A phenylalanine sits just past a glycine-rich loop on the target, a bacterial iron-sulfur cluster assembly accessory protein. The surface around it mixes hydrophobic side chains with acidic ones, and the design facing it is a helical minibinder of 75 residues.

Target sequence: MSENYGIIIDSSALARIKALRESGAFTAQTMLRVAVEGGGCSGFQYQIAPTDIVNDDDIVFDSAILIDEISAQYLKGSTVKFQNDLMSAMFVVDNPNATSSCGCSASFLIDPGAL

Starting binder: DNPLRRLRRMLRQRLKQFYMMKDIMFLKMIRRVRRAIKRAKDGGEARRLRRELRRLRRMKKKFKRFMRRMLRRLR

This is the structural model for those sequences.
């Protein structure tokens, strides 16, 4: 297992972050933090938010995305994308180990065998 | 597959999910306290936070032992 946990940043997410930096909505230092938190209706939820702070336990992906090493263990093999359709424009996590329970948006269950 | 065996598998699965949810919560609480120790303004604050850190680590250890015991009983 590589130190990046097999996590992939899709070109759609990179392009969106670049656009946010070029527009001035992000500074050049702003990165997108992707985290897994315990809680929510399905037991886990993603938190995705901009930050200017890099912590010593963060893994940096493509100079654009930060994932802390605790969260990264729950995101093995995931892809971070920017999804733009008629109903939404948002960053999403496509986690192959998540069982979709999807009534409430950002909550998910993880297959225990995937860890 | 008989109903009792299926029920045991369901209970084990739910217990494993509960364990994983609490584990990430413990890990993140411990990290929060560790970061607060690094930012502490004086030795008194650092000592209080180190006591909290030890308490959290003990709670996590007890939780893990309890959960392992329960999972063994559902094998």
């Amino acid at each position: 297992m590589s130190e990046n946990y097999g996590i992939i940043i899709d070109s759609s997410a990179l392009a969106r972050i670049k656009a946010l930096r070029e527009s001035g909505a992000f500074t050049a230092q702003t990165m997108l933090r992707v985290a897994v938190e315990g809680g929510g209706c399905s037991g886990f939820q993603y938190q995705i938010a901009p930050t200017d702070i890099v912590n010593d336990d963060d893994i940096v992906f493509d100079s654009a995305i930060l994932i802390d090493e605790i969260s990264a263990q729950y995101l093995k093999g995931s892809t971070v994308k920017f999804q733009n359709d008629l109903m939404s424009a948002m960053f999403v996590v496509d986690n192959p180990n998540a069982t979709s329970s999807c009534g409430c948006s950002a909550s998910f269950l993880i297959d225990p065998g995937a860890l | 597959d008989n109903p009792l065996r299926r029920l045991r598998r369901m209970l084990r699965q739910r217990l494993k999910q509960f364990y994983m949810m609490k584990d990430i919560m413990f890990l993140k609480m411990i990290r929060r306290v560790r970061r607060a120790i690094k930012r502490a303004k004086d030795g008194g604050e650092a000592r209080r936070l180190r006591r909290e850190l030890r308490r959290l680590r003990r709670m996590k250890k007890k939780f893990k032992r309890f959960m392992r015991r329960m999972l063994r009983r559902l094998r």

Every structure and every effect on binding here is computed, not measured. Mutations are always in the binder, and each variant is built from and compared with the current lead, initially the starting design.

## Variant 1: D23→Y and M25→L

On the binder's first helix, D23 grazes target Y74 and M25 rests against target G38. Is a variant with D23→Y and M25→L predicted to lose grip on the target?

Result: Yes, its predicted grip loosens, and the lead stays. No reliable bound arrangement emerges, so the new contacts are unknown. A bulky ring or a branched leucine may fit poorly here, but the two effects cannot be separated.

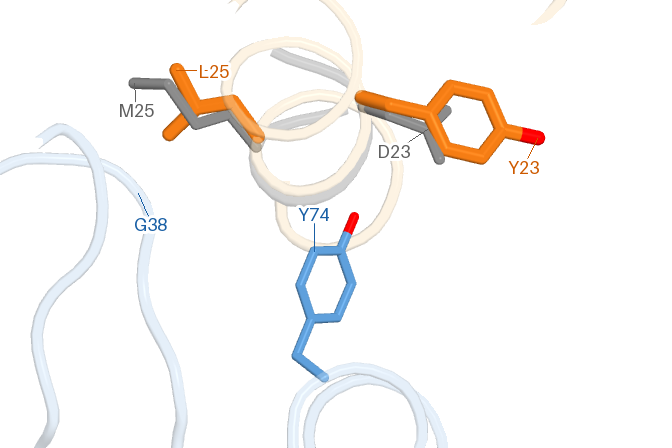
D23→Y and M25→L beside target Y74 and G38, with old side chains in gray, new ones in orange and target residues in blue. Here and below, any dashes link polar atoms that lie close in one sampled model; the text goes by what most predictions agree on, which may be fewer bonds.

## Variant 2: R31→Y and K38→E

Binder R31 forms salt bridges with target D57 and D68 and touches I70, while binder K38 pairs with target D56. Do R31→Y and K38→E together tend to improve or spoil predicted binding?

Result: They tend to spoil it, and neither is kept. The complex cannot be modelled with confidence. Removing positive charges and adding a negative one plausibly clashes with these aspartates, though neither mutation can be blamed alone.

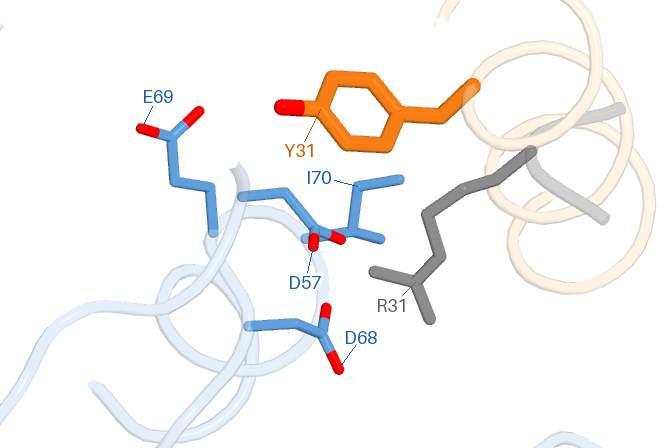
R31→Y near target D57, D68, E69 and I70.

## Variant 3: K16→Q

Binder K16, in the first helix, lies against target P112. Relative to the current lead, would K16→Q be expected to raise or lower binding?

Result: Raise it, most likely, and this becomes the lead. Q16 still touches target P112. Nearby, binder Q17 gains contact with target L109, while binder Q13 loses P112. The helix may settle a little differently, but the contacts do not clearly explain the gain.

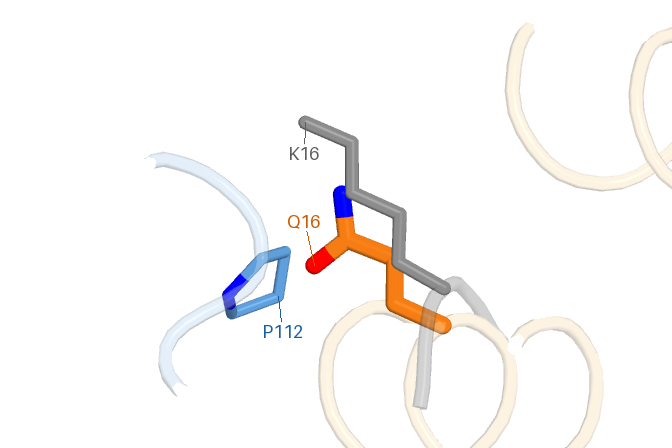
K16→Q next to target P112.

## Variant 4: Q16→K and I24→V

Binder Q16 touches target P112, and binder I24 nestles among target V36, F44, I70 and Y74. Is the design predicted to be a worse binder after Q16→K and I24→V?

Result: Yes, it is modelled as worse, with no dependable placement on the target. The lead is unchanged. Restoring K16 undoes the previous gain and leaves the starting design with only I24→V. That points to valine for the uncertain placement, perhaps because it is too short to fill this hydrophobic pocket.

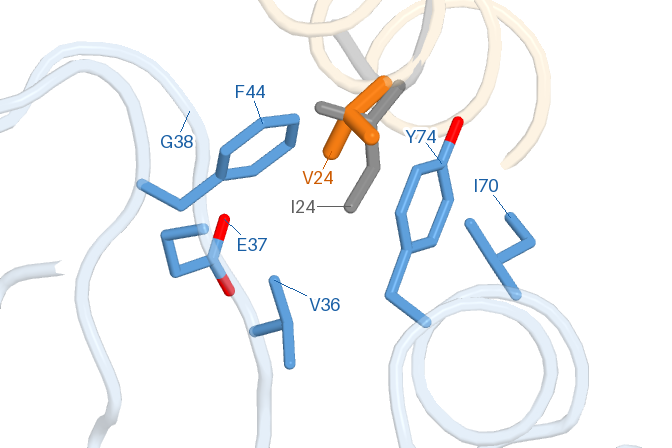
I24→V among target V36, E37, G38, F44, I70 and Y74.

## Variant 5: I24→L

Binder I24 still sits against target V36, F44, I70 and Y74. Is predicted complex formation favoured or disfavoured by I24→L?

Result: Favoured, so L24 joins the lead. It keeps target V36, F44 and Y74 and trades I70 for E37, while binder M21 gains contact with F44. Leucine is the same size as isoleucine but branches farther from the backbone, which may suit both the pocket and the helix better than isoleucine or valine does.

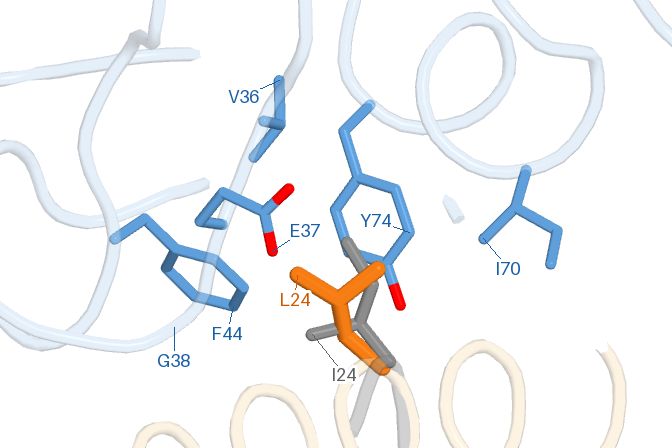
I24→L among target V36, E37, G38, F44, I70 and Y74.

## Variant 6: Q13→F and R32→N

Binder Q13 and R32 both lie in the first helix, and neither has a lasting target contact in the current lead. Would Q13→F with R32→N make a stronger or a weaker candidate?

Result: Stronger, the prediction suggests, and both are carried forward. F13 lies against target L109 and P112, while N32 stays out of contact. An aromatic ring covering those nonpolar side chains is a plausible explanation, although neither mutation is tested alone.

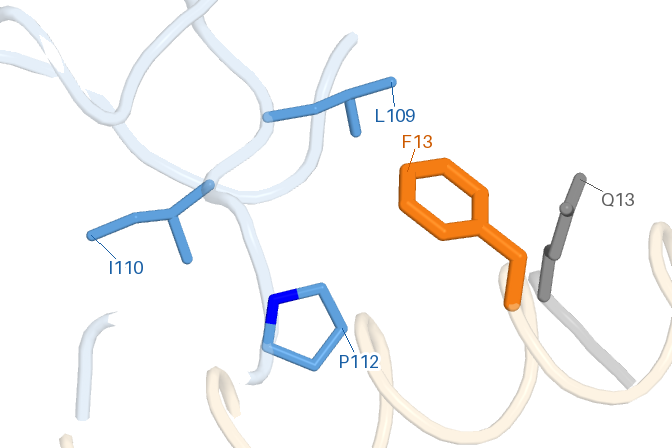
Q13→F beside target L109, I110 and P112.

## Variant 7: K28→S

Binder K28, midway along the interface, forms salt bridges with target E37 and D68, hydrogen-bonds to S71 and the backbone of V36, and leans on E37 and I70. Would K28→S be expected to cost the binder grip?

Result: Yes, its predicted grip loosens greatly, and the lead keeps K28. S28 only brushes target I70. Serine is short and uncharged, so it presumably cannot replace a long side chain that delivers a positive charge into a cluster of oxygen atoms.

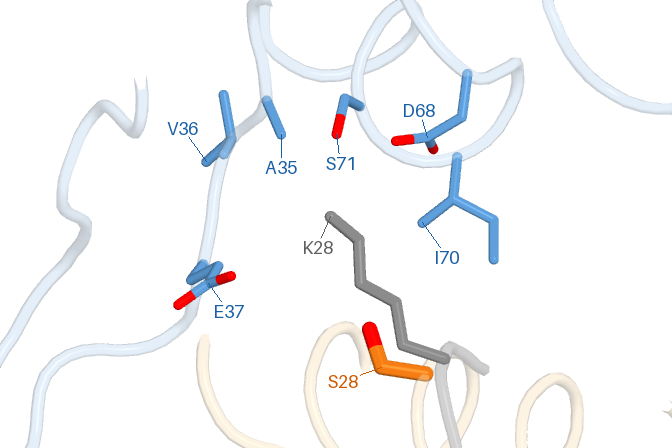
K28→S facing target A35, V36, E37, D68, I70 and S71.

## Variant 8: Q17→F and M21→S

Binder Q17 touches target L109 and hydrogen-bonds to the backbone of I110. One helical turn along, binder M21 covers target G38 and F44. Do Q17→F and M21→S tend to improve or spoil modelled binding?

Result: They spoil it badly, and both are dropped. The prediction finds no trustworthy way to seat the binder. Phenylalanine cannot make the side-chain hydrogen bond, and serine offers little nonpolar surface to target F44. Either or both could be responsible.

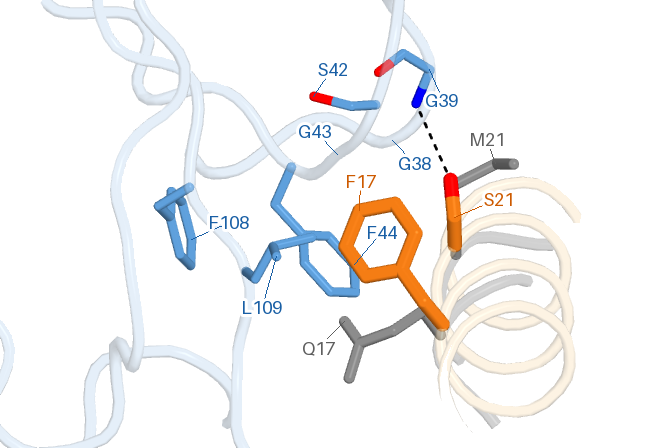
Q17→F and M21→S near target G38, G39, S42, G43, F44, F108 and L109.

## Variant 9: Q17→N and L27→R

Binder Q17 still meets target L109 and the I110 backbone, and binder L27 rests on target I70. Would Q17→N with L27→R be expected to raise or lower binding?

Result: Raise it, most likely, and both enter the lead. N17 preserves the contacts of glutamine with a shorter amide. R27 stays on target I70 and adds a hydrogen bond to Q73, while binder R14 now reaches target L109. Arginine's greasy stem and polar tip may suit this mixed surface, but the gain belongs to the pair.

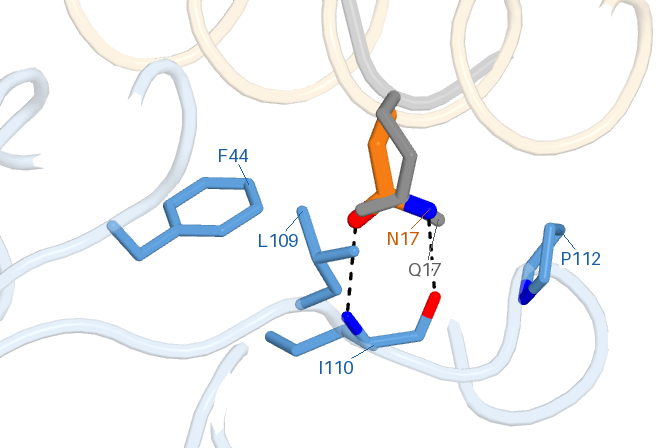
Q17→N near target F44, L109, I110 and P112.

## Variant 10: R9→A

Binder R9, early in the first helix, has no regular contact with the target. Is the design predicted to bind worse after R9→A?

Result: No, predicted binding is about the same, and the lead stands. A9 makes no lasting contact either, so this side chain appears to lie outside the interface.

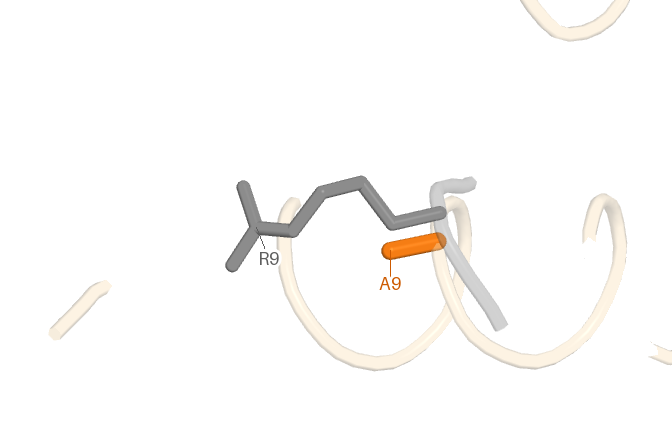
R9→A, with no target residue close enough to draw.

## Variant 11: N2→S

Binder N2 sits in the loop at the start of the chain, clear of the target. Is modelled complex formation favoured or disfavoured by N2→S?

Result: Neither; it looks essentially unaffected, and N2 stays. S2 is also clear of the target, so exchanging these small polar residues probably changes little at the interface.

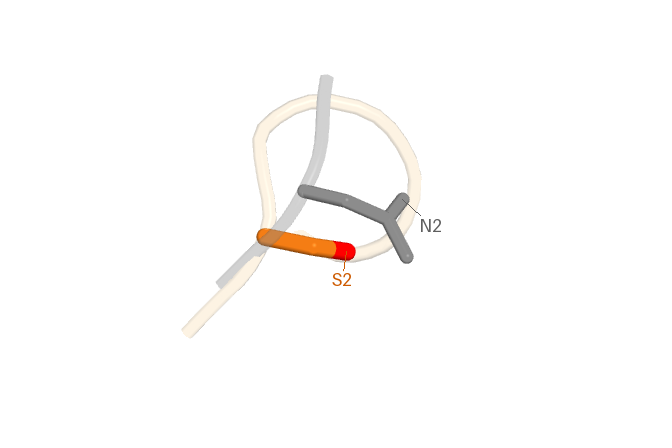
N2→S, with no target residue near enough to show.

## Variant 12: R31→H

In the current lead, binder R31 bridges target D57 and D68 and lies against I70. Would R31→H give a stronger or a weaker candidate?

Result: Weaker, by the prediction, so R31 remains. H31 touches target D57 and I70 and hydrogen-bonds to D57, but the salt bridges are gone. Histidine is shorter and mostly neutral. As with tyrosine in variant 2, a polar ring seems a poor substitute for a positive charge between aspartates.

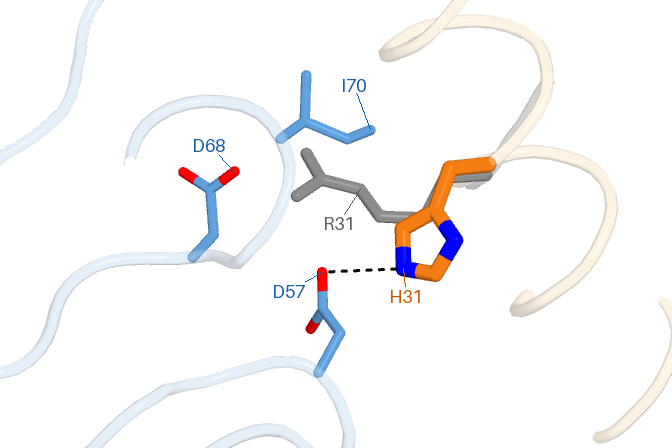
R31→H beside target D57, D68 and I70.

## Variant 13: R35→E

Binder R35, a turn beyond R31, touches N55 and forms a salt bridge with D57, both in a target loop. Would the R35→E variant be expected to lose grip?

Result: Yes, its modelled grip loosens, and the mutation is discarded. E35 holds no steady contact. Binder R31 gains close contact with target D57 but loses its salt bridge to D68. The acidic loop probably repels glutamate, and the disturbance appears to spread to the neighbouring arginine.

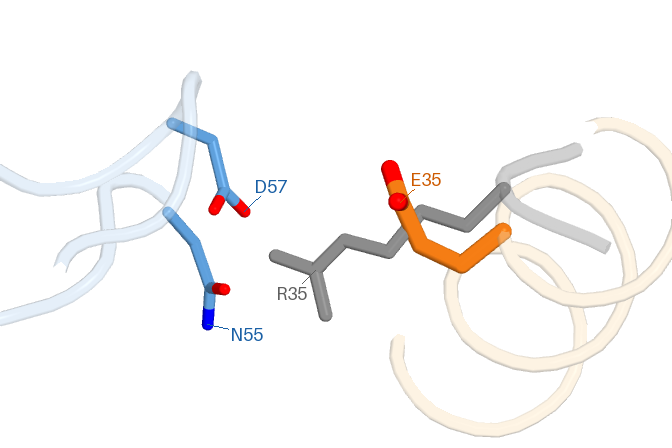
R35→E opposite target N55 and D57.

## Variant 14: F66→L

Binder F66 belongs to the second helix and does not engage the target. Does F66→L tend to improve or spoil predicted binding?

Result: It seems to do neither, and the lead keeps F66. L66 is likewise out of contact, consistent with the first helix supplying the binding face.

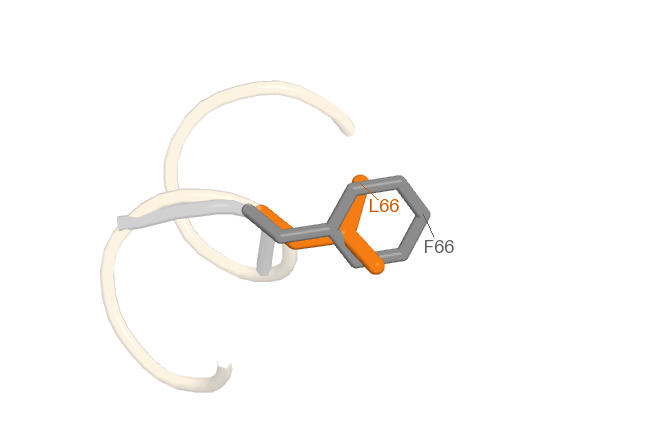
F66→L, with no target residue within drawing range.

## Variant 15: Q16→R

Binder Q16 lies against target P112. Relative to the current lead, would Q16→R be expected to raise or lower binding?

Result: Neither; predicted binding is about level, and Q16 stays. R16 also touches target P112. Arginine is positive like the original lysine yet matches glutamine here, so loss of charge alone is unlikely to explain variant 3.

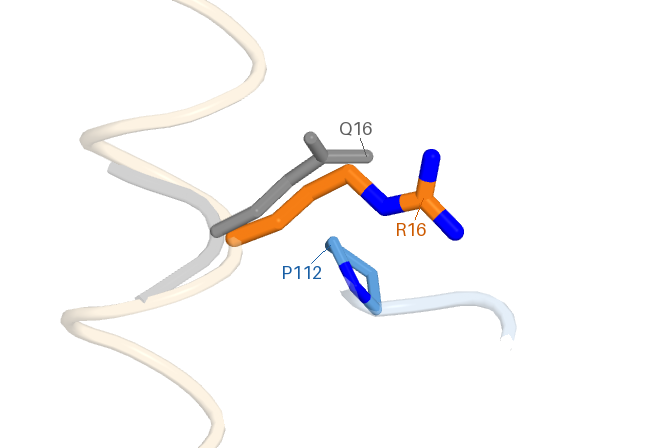
Q16→R next to target P112.

## Variant 16: R9→A and M59→G

Binder R9 in the first helix and M59 in the second both lack steady target contacts. Is the design predicted to be a worse binder after R9→A and M59→G?

Result: No, it is expected to bind about as well, and neither is adopted. A9 and G59 remain away from the interface. Glycine generally destabilises helices, however, and this outcome says little about the binder's own stability.

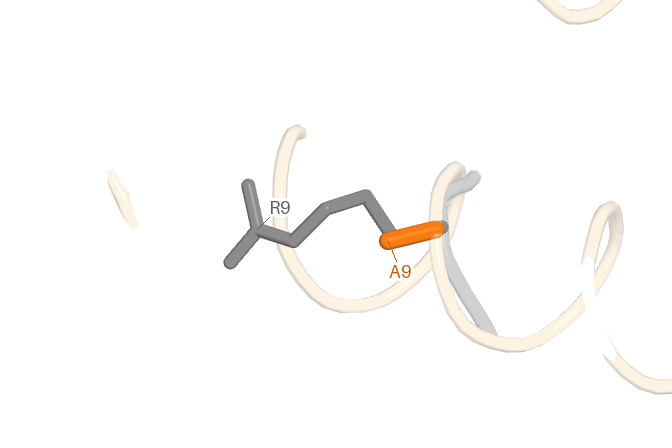
R9→A, with no target residue close enough to appear.

## What the predictions favour

The best design overall is variant 9, which carries Q13→F, K16→Q, Q17→N, I24→L, L27→R and R32→N. It is predicted to bind far better than the starting design, with a confidently modelled interface.

Final binder: DNPLRRLRRMLRFRLQNFYMMKDLMFRKMIRNVRRAIKRAKDGGEARRLRRELRRLRRMKKKFKRFMRRMLRRLR

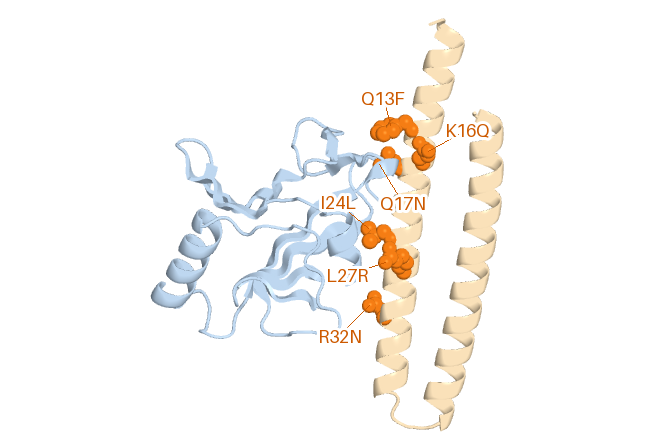
The whole final complex, with the target in pale blue, the binder in pale orange and side chains that differ from the start as orange spheres.

The predictions favour a helix that presents nonpolar side chains along one stretch and positive charges along the next. At the nonpolar end, binder F13 covers target L109 and P112, and position 16 accepts glutamine or arginine. An amide at 17 hydrogen-bonds to the target's I110 backbone. Binder M20, never varied, lies against target I110, P112 and L115.

In the middle, leucine is the preferred residue tried at binder position 24, against target V36, F44 and Y74. Binder M21 and M25 flank it and cover target G38, while binder R27 spans target I70 and Q73. The evidence for positions 13, 17, 21, 25 and 27 comes only from paired mutations.

The acidic stretch favours long, positive side chains. Binder K28 serves target E37 and D68, binder R31 serves D57 and D68, and binder R35 serves D57, each supported by a single mutation. Binder K38 extends the pattern to target D56.

The predictions argue against shortening or neutralising these basic residues, above all K28, and against placing acids opposite the aspartates. They also disfavour valine at 24 and the pairings of F17 with S21 and Y23 with L25. The changes tried at positions 2, 9, 59 and 66, away from the target, offer no predicted gain.